# Varying a minibinder against a Halothiobacillus STAS domain protein

The starting design is a helical minibinder of 87 residues, and its target is a STAS domain-containing protein from Halothiobacillus. All structures and binding outcomes here are computed rather than measured.

Target sequence: MDEQSMSESITLVTEPGKIMLRGALVRSQIERLASFDLPELDGQVPGTRMEVALGQVRAIDTAGLAFLLCWQSQAAARSVSVRYTHPPKALQPMMTVYGLKDLLAVDGL

Starting design: SVMDYIKEVEELLKTPEKARKNLDKIIEVLKKIAELVKGNKVANIIAKNIIQIAERAKKKPEIAERLIKIIVVLHQLLEKPIKEGQQ

A model of the two together, with the target as the first chain:
Amino acid sequence: MDEQSMSESITLVTEPGKIMLRGALVRSQIERLASFDLPELDGQVPGTRMEVALGQVRAIDTAGLAFLLCWQSQAAARSVSVRYTHPPKALQPMMTVYGLKDLLAVDGL
Amino acid sequence: SVMDYIKEVEELLKTPEKARKNLDKIIEVLKKIAELVKGNKVANIIAKNIIQIAERAKKKPEIAERLIKIIVVLHQLLEKPIKEGQQ
């Protein structure tokens, strides 16, 4: 019935080499996740790239930033690169404040 | 306290060389942090993630610089309520 409240929940859809995130990457929603593991990482060949599309992400806070960093760090430990596409507006100022431009691979940033 | 442990880890991660020499100590302190923040699910999961990354860094030393940036973010997550008790 209240689909606005349900749409804040973090969901993802996977395709070969691509993950589409949806919802609000904020503390309250991240706390509800059963797992922080990057999906399909074990099946990725080292040296390849995964795209994580953020175009349906409605909000992000510091917990959301930490979530993206953890996914990228998981991939980097297995020599897989992650590129975040269509970032929410709020991500760029956070990347500047924390000095993350050379750590977090975000298109247009 | 948790914040004292975080500052200890940040110091040990100050340079890549220091981080590589002290990696076992960093992991030990991170495990203490993870235990102390069990009531904060986001912080606990991030601390456990950092531990896994640190354990793998023995084989990939360049990951140490990545660890320092993530621990700073964890620091800020815990300091968001750094004014704990503030209304």

The binder rests on the target through its third and fourth helices. On helix 3, K41 and V42 sit by target E31, I45 touches target F36, and I46, N49 and I53 follow the target helix bearing A66, C70, S73 and Q74. On helix 4, R66 and K69 meet the target loop around D102 and L103, while V73, Q76 and L77 cover a patch that includes target T62, A66 and Y98.

## Round 1: V73I and L77P

Set against the starting design, the V73I/L77P variant is predicted to bind more weakly. In helix 4, V73 lies against target A66, L69 and Y98, while L77 covers target T62 and A63 and hydrogen bonds through its backbone to target R27.

The variant cannot be placed reliably on the target, so its contacts are unknown. Proline lacks the backbone NH that helps hold a helix together, making it the likelier culprit, though neither mutation is tested alone. Both are dropped.

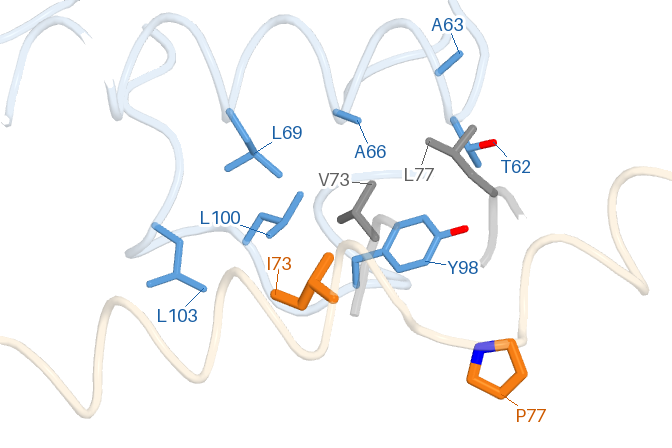
V73I and L77P near target T62, A63, A66 and Y98, with old side chains in gray, new ones in orange and target residues in blue. Here and below, any dashes link polar atoms that lie close in one sampled model; a bond that most other predictions lack is treated as absent in the text.

## Round 2: V42K

The V42K mutant should bind the target about as well as the starting design does. In helix 3, valine touches target E31 and A63. Lysine instead donates hydrogen bonds to the backbone of target I30, E31 and L33 and leans on F36, with the binder docked differently. One set of contacts seems to offset the other, and V42 stays.

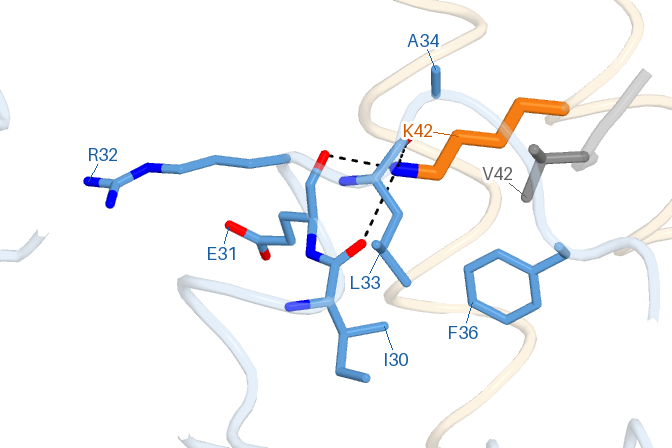
V42K beside target I30, E31, L33 and F36, with the old binder laid onto the new pose.

## Round 3: Q76K

Basically, Q76K leaves predicted binding where it is. The helix 4 glutamine rests on target Y98, and lysine keeps that contact while also reaching target T62. Both side chains can lay methylene groups against an aromatic ring, which may be why they are interchangeable. Q76 is retained.

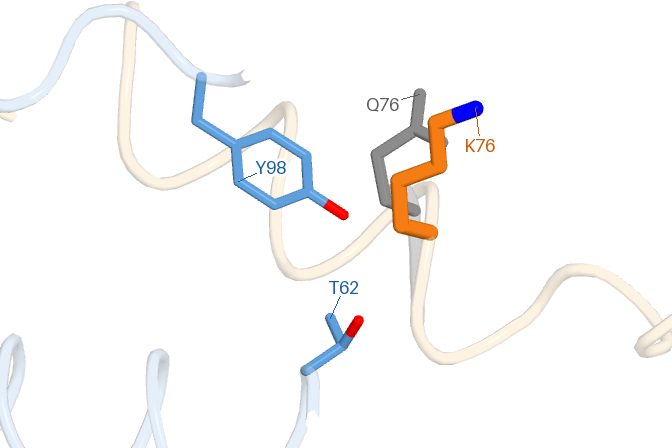
Q76K with target T62 and Y98.

## Round 4: K41I and K69L

Compared with the starting design, the K41I/K69L variant is predicted to bind far more weakly. K41, in helix 3, hydrogen bonds to the backbone of target E31 and L33. K69, in helix 4, does the same with target G99 and forms a salt bridge with target D102.

No trustworthy pose emerges for the variant. Hydrocarbon side chains can make none of these bonds, so losing two polar anchors at once is a plausible cause. The pair is discarded.

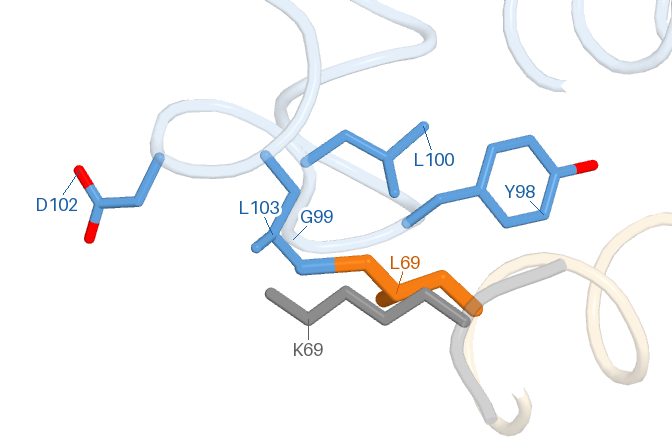
K69L near target G99, D102 and L103.

## Round 5: N40E and K69H

The N40E/K69H mutant should bind more tightly than the starting design. Histidine gives up the salt bridge to target D102, but nestles against target G99 and hydrogen bonds to the backbone of both Y98 and G99. In the binder loop, N40 only grazes target R27, and E40 finds no lasting partner. Binder V42 gains a contact with target F36.

A compact polar ring may suit the target's exposed backbone, although the glutamate could also contribute. This variant becomes the best design so far, carrying both mutations forward.

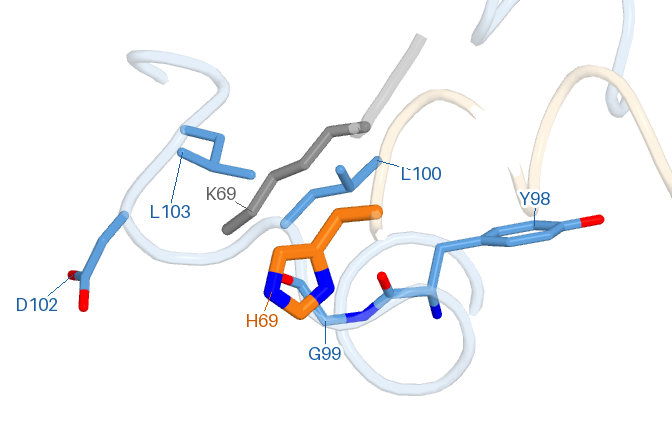
K69H with target Y98, G99 and D102.

## Round 6: K41Y and V42S

Together, K41Y and V42S push predicted binding downward. K41 bonds to the backbone of target E31 and L33, and V42 sits among target I30, F36 and A63. In the variant the binder docks differently, with Y41 against target Q74 and bonded to its backbone, and S42 bonded to target D37.

The new hydrogen bonds apparently fail to repay the loss of the original seating of helix 3. Neither mutation is kept.

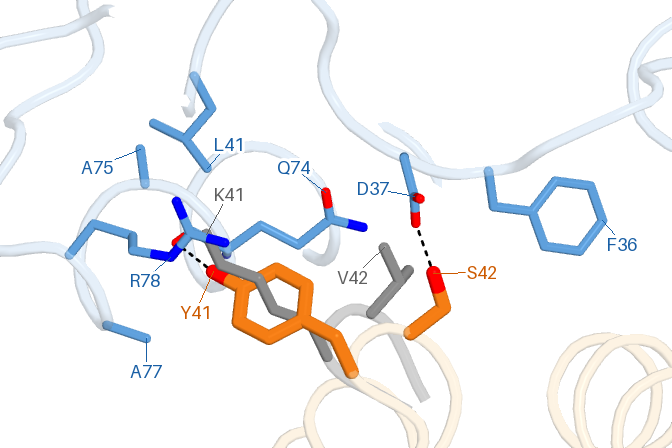
K41Y and V42S near target F36, D37 and Q74, with the old binder superposed on the new pose.

## Round 7: L77D and K80G

Next to the best design so far, the L77D/K80G variant is modelled as the weaker binder. Aspartate keeps the backbone bond to target R27, but trades leucine's packing on target T62 and A63 for a hydrogen bond to T62. K80 only brushes target R27, and G80 has no stable contact. The binder shifts, and its V42, I46 and R66 each lose a contact.

Placing a charge at a packing site and loosening helix 4 with glycine could both hurt. The pair is dropped.

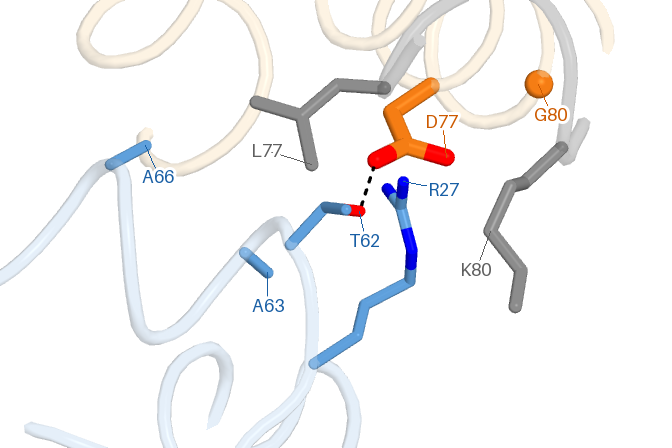
L77D and K80G with target R27, T62 and A63.

## Round 8: H69Q and K80E

The H69Q/K80E mutant should bind much as the best design so far does. Glutamine retains the hydrogen bond to the backbone of target G99, loses the one to Y98 and touches L103. E80 rests on target T62 and hydrogen bonds to it, whereas K80 hardly reaches the target.

The mutations may each be neutral, or a loss and a gain may cancel. The design is unchanged.

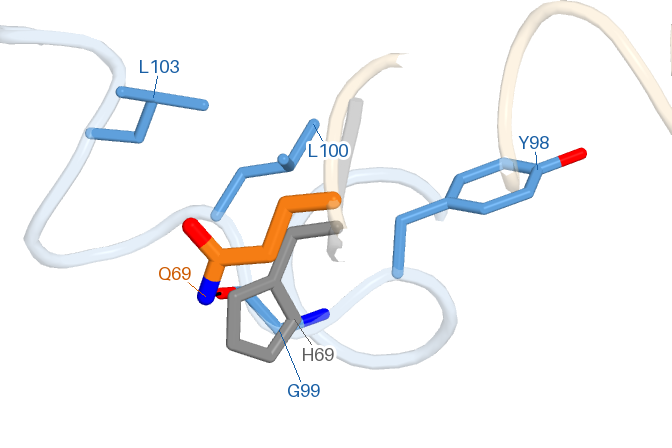
H69Q beside target Y98, G99 and L103.

## Round 9: R56V and H69T

In combination, R56V and H69T move computed binding downward. In helix 3, valine settles on target A77, which arginine only skims. T69 touches target L69, L100 and L103 but makes neither of histidine's backbone hydrogen bonds. The pose shifts, taking binder K41 and V42 off target F36.

Threonine may be too short to reach the target backbone, though the effect of R56V cannot be separated out. Both are set aside.

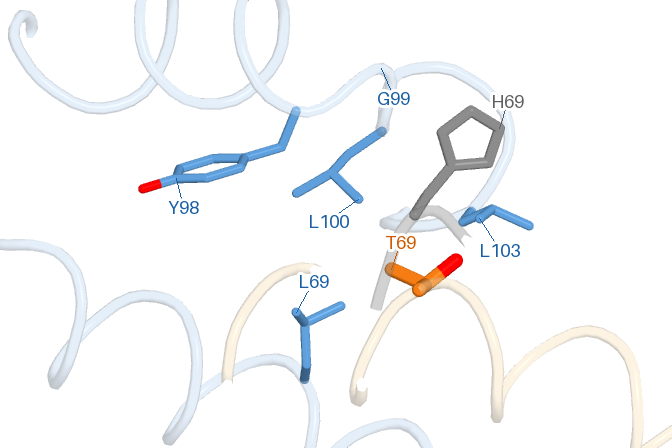
H69T among target L69, G99, L100 and L103.

## Round 10: I45Y

Against the best design so far, the I45Y variant is predicted to bind far more tightly. At this helix 3 position, isoleucine touches only target F36. Tyrosine spreads across target F36, F67 and C70, and hydrogen bonds to D37, Q74 and the backbone of F36. Nearby, binder I46 gains contact with target C70, and binder N49 bonds to target Q74.

This site has a nonpolar floor and a polar rim, which appears to suit an aromatic ring tipped with a hydroxyl. As the only mutation, I45Y earns the credit, and it joins N40E and K69H.

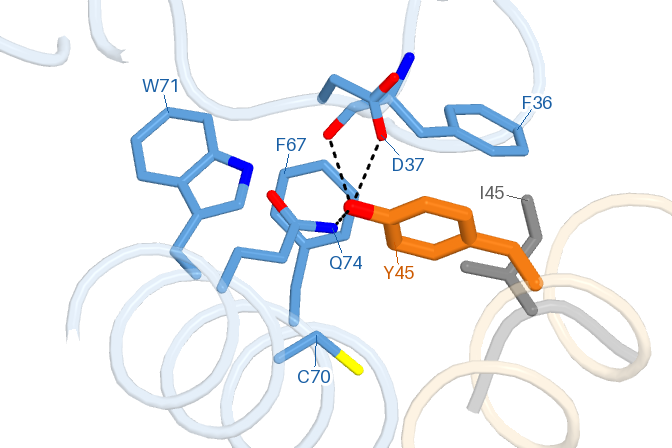
I45Y with target F36, D37, F67, C70 and Q74.

## Round 11: I53T and R66V

The I53T/R66V mutant should bind far less tightly than the best design so far. In helix 3, threonine replaces isoleucine's packing on target S73 with a hydrogen bond. In helix 4, R66 bonds to the backbone of target D102 and lies on L103, while the short valine holds onto neither. Binder Y45 also loses its bond to target D37, and binder N49 its bond to target Q74.

Shrinking both side chains probably weakens support for the two helices. Neither change is carried forward.

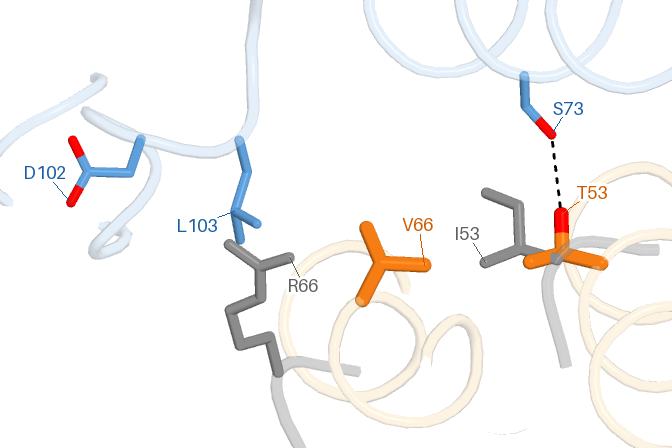
R66V and I53T near target S73, D102 and L103.

## Round 12: R66L

On its own, R66L moves predicted binding essentially nowhere. Leucine loses the bond to the backbone of target D102 and only just reaches target L69 and L103. Other binder residues may compensate: E65 meets target L103, and R56 and H69 bond to the backbone of target S73 and G99, respectively.

R66 stays, but arginine looks dispensable here. That casts suspicion on I53T in the previous round, although valine need not behave like leucine.

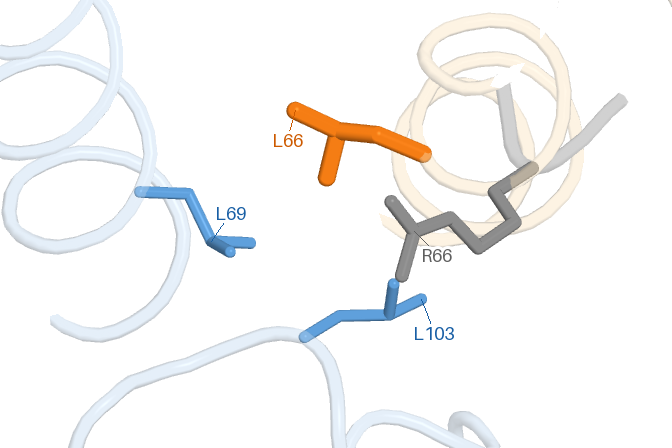
R66L near target L69 and L103, with the old binder overlaid on the new pose.

## Round 13: E40M and I70R

Relative to the best design so far, the E40M/I70R variant is expected to bind far more weakly. Loop residue E40 now forms a salt bridge with target R27, which methionine cannot replace. In helix 4, I70 lightly touches target L103, and R70 makes only glancing contact with target L69, S73 and L103. The same Y45 and N49 bonds break as in round 11.

The lost salt bridge, an unpaired charge beside leucines, or both could be responsible. The pair is rejected.

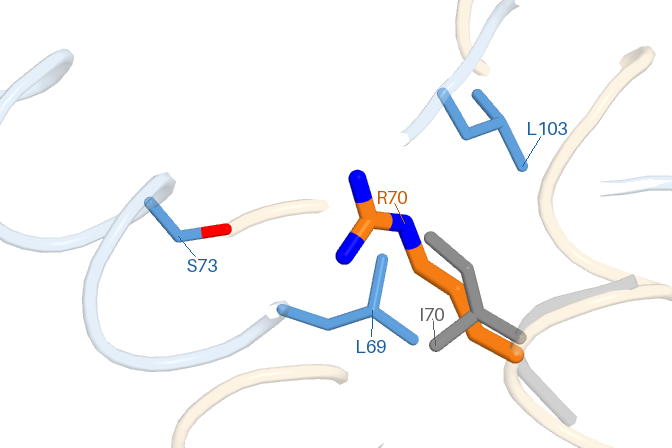
I70R near target L69, S73 and L103.

## Round 14: E40D

The E40D mutant should hold the target about as firmly as the best design so far. Aspartate preserves the salt bridge with target R27 and avoids glutamate's close approach to the like-charged target E31. Either acid seems to serve in this loop, and E40 remains.

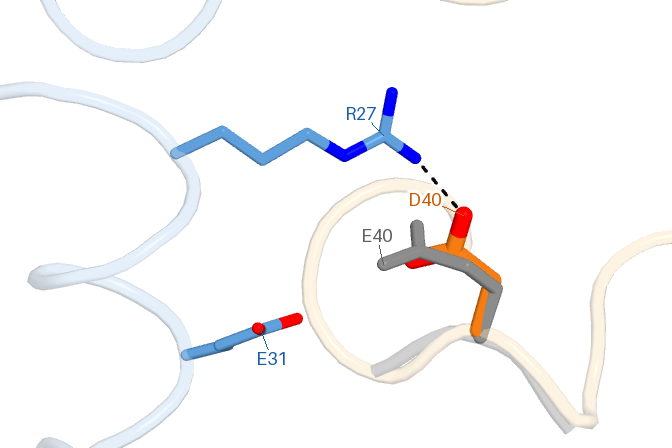
E40D with target R27 and E31.

## Round 15: I53H and R66Y

Taken together, I53H and R66Y drive predicted binding sharply downward. H53 still touches target S73 and Y66 still touches target L103, but arginine's bond to the backbone of target D102 is gone. The bonds from binder Y45 to target D37 and binder N49 to target Q74 vanish again.

These contacts do not fully explain so large a drop, though two rigid rings may fit poorly here. Both mutations are dropped.

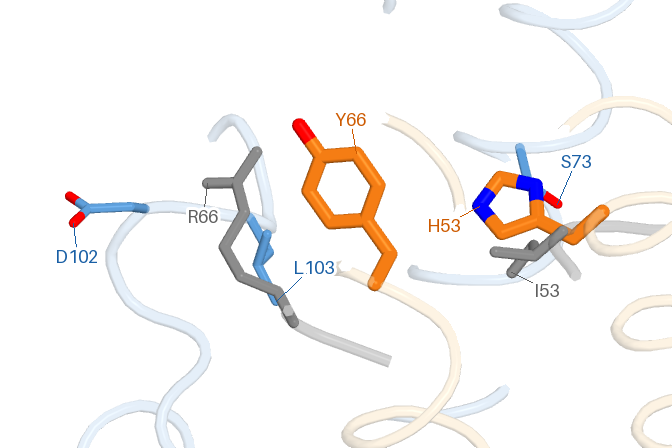
R66Y and I53H beside target S73, D102 and L103.

## Round 16: I46Y and N49S

The I46Y/N49S variant and the best design so far are predicted to bind about equally. In helix 3, Y46 keeps isoleucine's contacts with target A66 and C70 and adds L69. S49 still touches target C70 but lacks asparagine's bond to Q74. Binder Y45 loses its contacts with target D37 and F67.

Added packing may balance these losses. The result also cautions against blaming earlier drops solely on the bonds to target D37 and Q74. I46 and N49 stay.

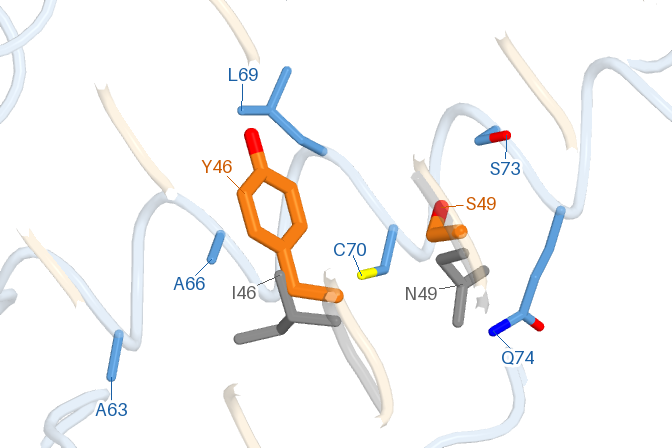
I46Y and N49S along target A66, L69, C70 and Q74.

## Round 17: H69R and P81V

The H69R/P81V mutant should bind more tightly than the best design so far. Arginine exchanges histidine's bond to the backbone of target Y98 for a salt bridge with D102, while staying on L103. P81 scarcely meets target R27, whereas V81 bonds to it through the backbone and rests on target A63. Between the two sites, binder V73 moves from target A66 to L69 and L100, and binder L74 takes up target A66.

Charge pairing and removal of a proline from helix 4 could both help, and both mutations are kept.

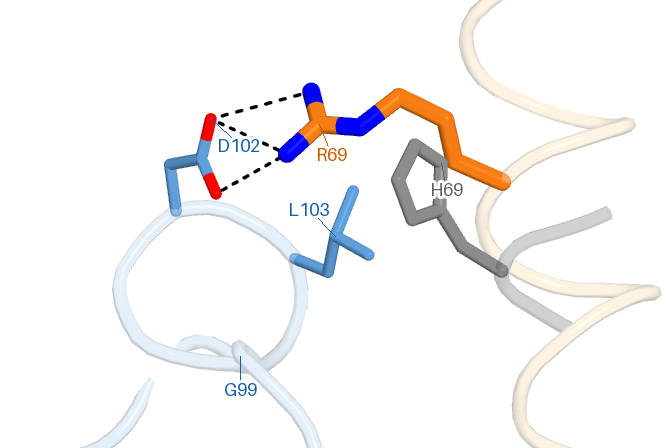
H69R with target G99, D102 and L103, the old binder being laid onto the new pose.

## The resulting design

The best design overall carries N40E, I45Y, K69R and P81V. It is predicted to bind far more tightly than the start, and its interface is modelled with confidence.

Final sequence: SVMDYIKEVEELLKTPEKARKNLDKIIEVLKKIAELVKGEKVANYIAKNIIQIAERAKKKPEIAERLIRIIVVLHQLLEKVIKEGQQ

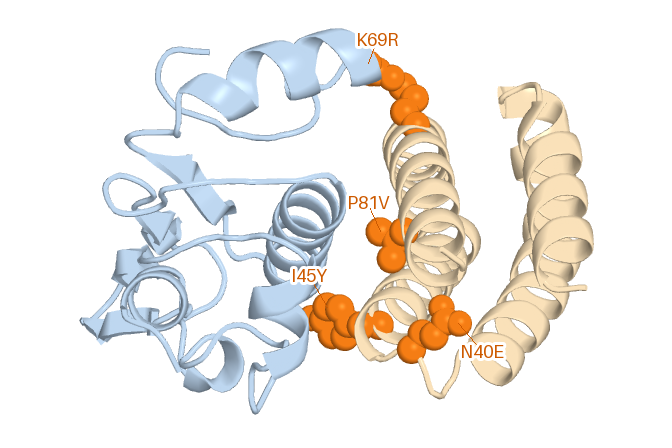
The whole final complex, with the target in pale blue, the binder in pale orange and side chains that differ from the start as orange spheres.

## What this target wants from a binder

Most clearly, the predictions favor tyrosine at binder position 45, covering target F36, F67 and C70 and bonding to D37 and Q74. They also favor a nonpolar face, supplied by binder I46, I53, I70, V73, L74 and L77, against the target helix from T62 to S73 and the neighboring Y98, L100 and L103.

At the edges, where the evidence comes mostly from paired mutations, they favor an acid at binder position 40 near target R27, and valine over proline at binder position 81. Binder position 69 fares best with a polar side chain long enough to reach target D102 or the backbone around G99. Binder positions 42 and 76 tolerate lysine, and 66 tolerates leucine.

The predictions disfavor variants with proline or aspartate at binder position 77, arginine at 70, threonine or histidine at 53, leucine or threonine at 69, and isoleucine or tyrosine at 41. Each of these comes with a second mutation, so its individual cost remains an inference.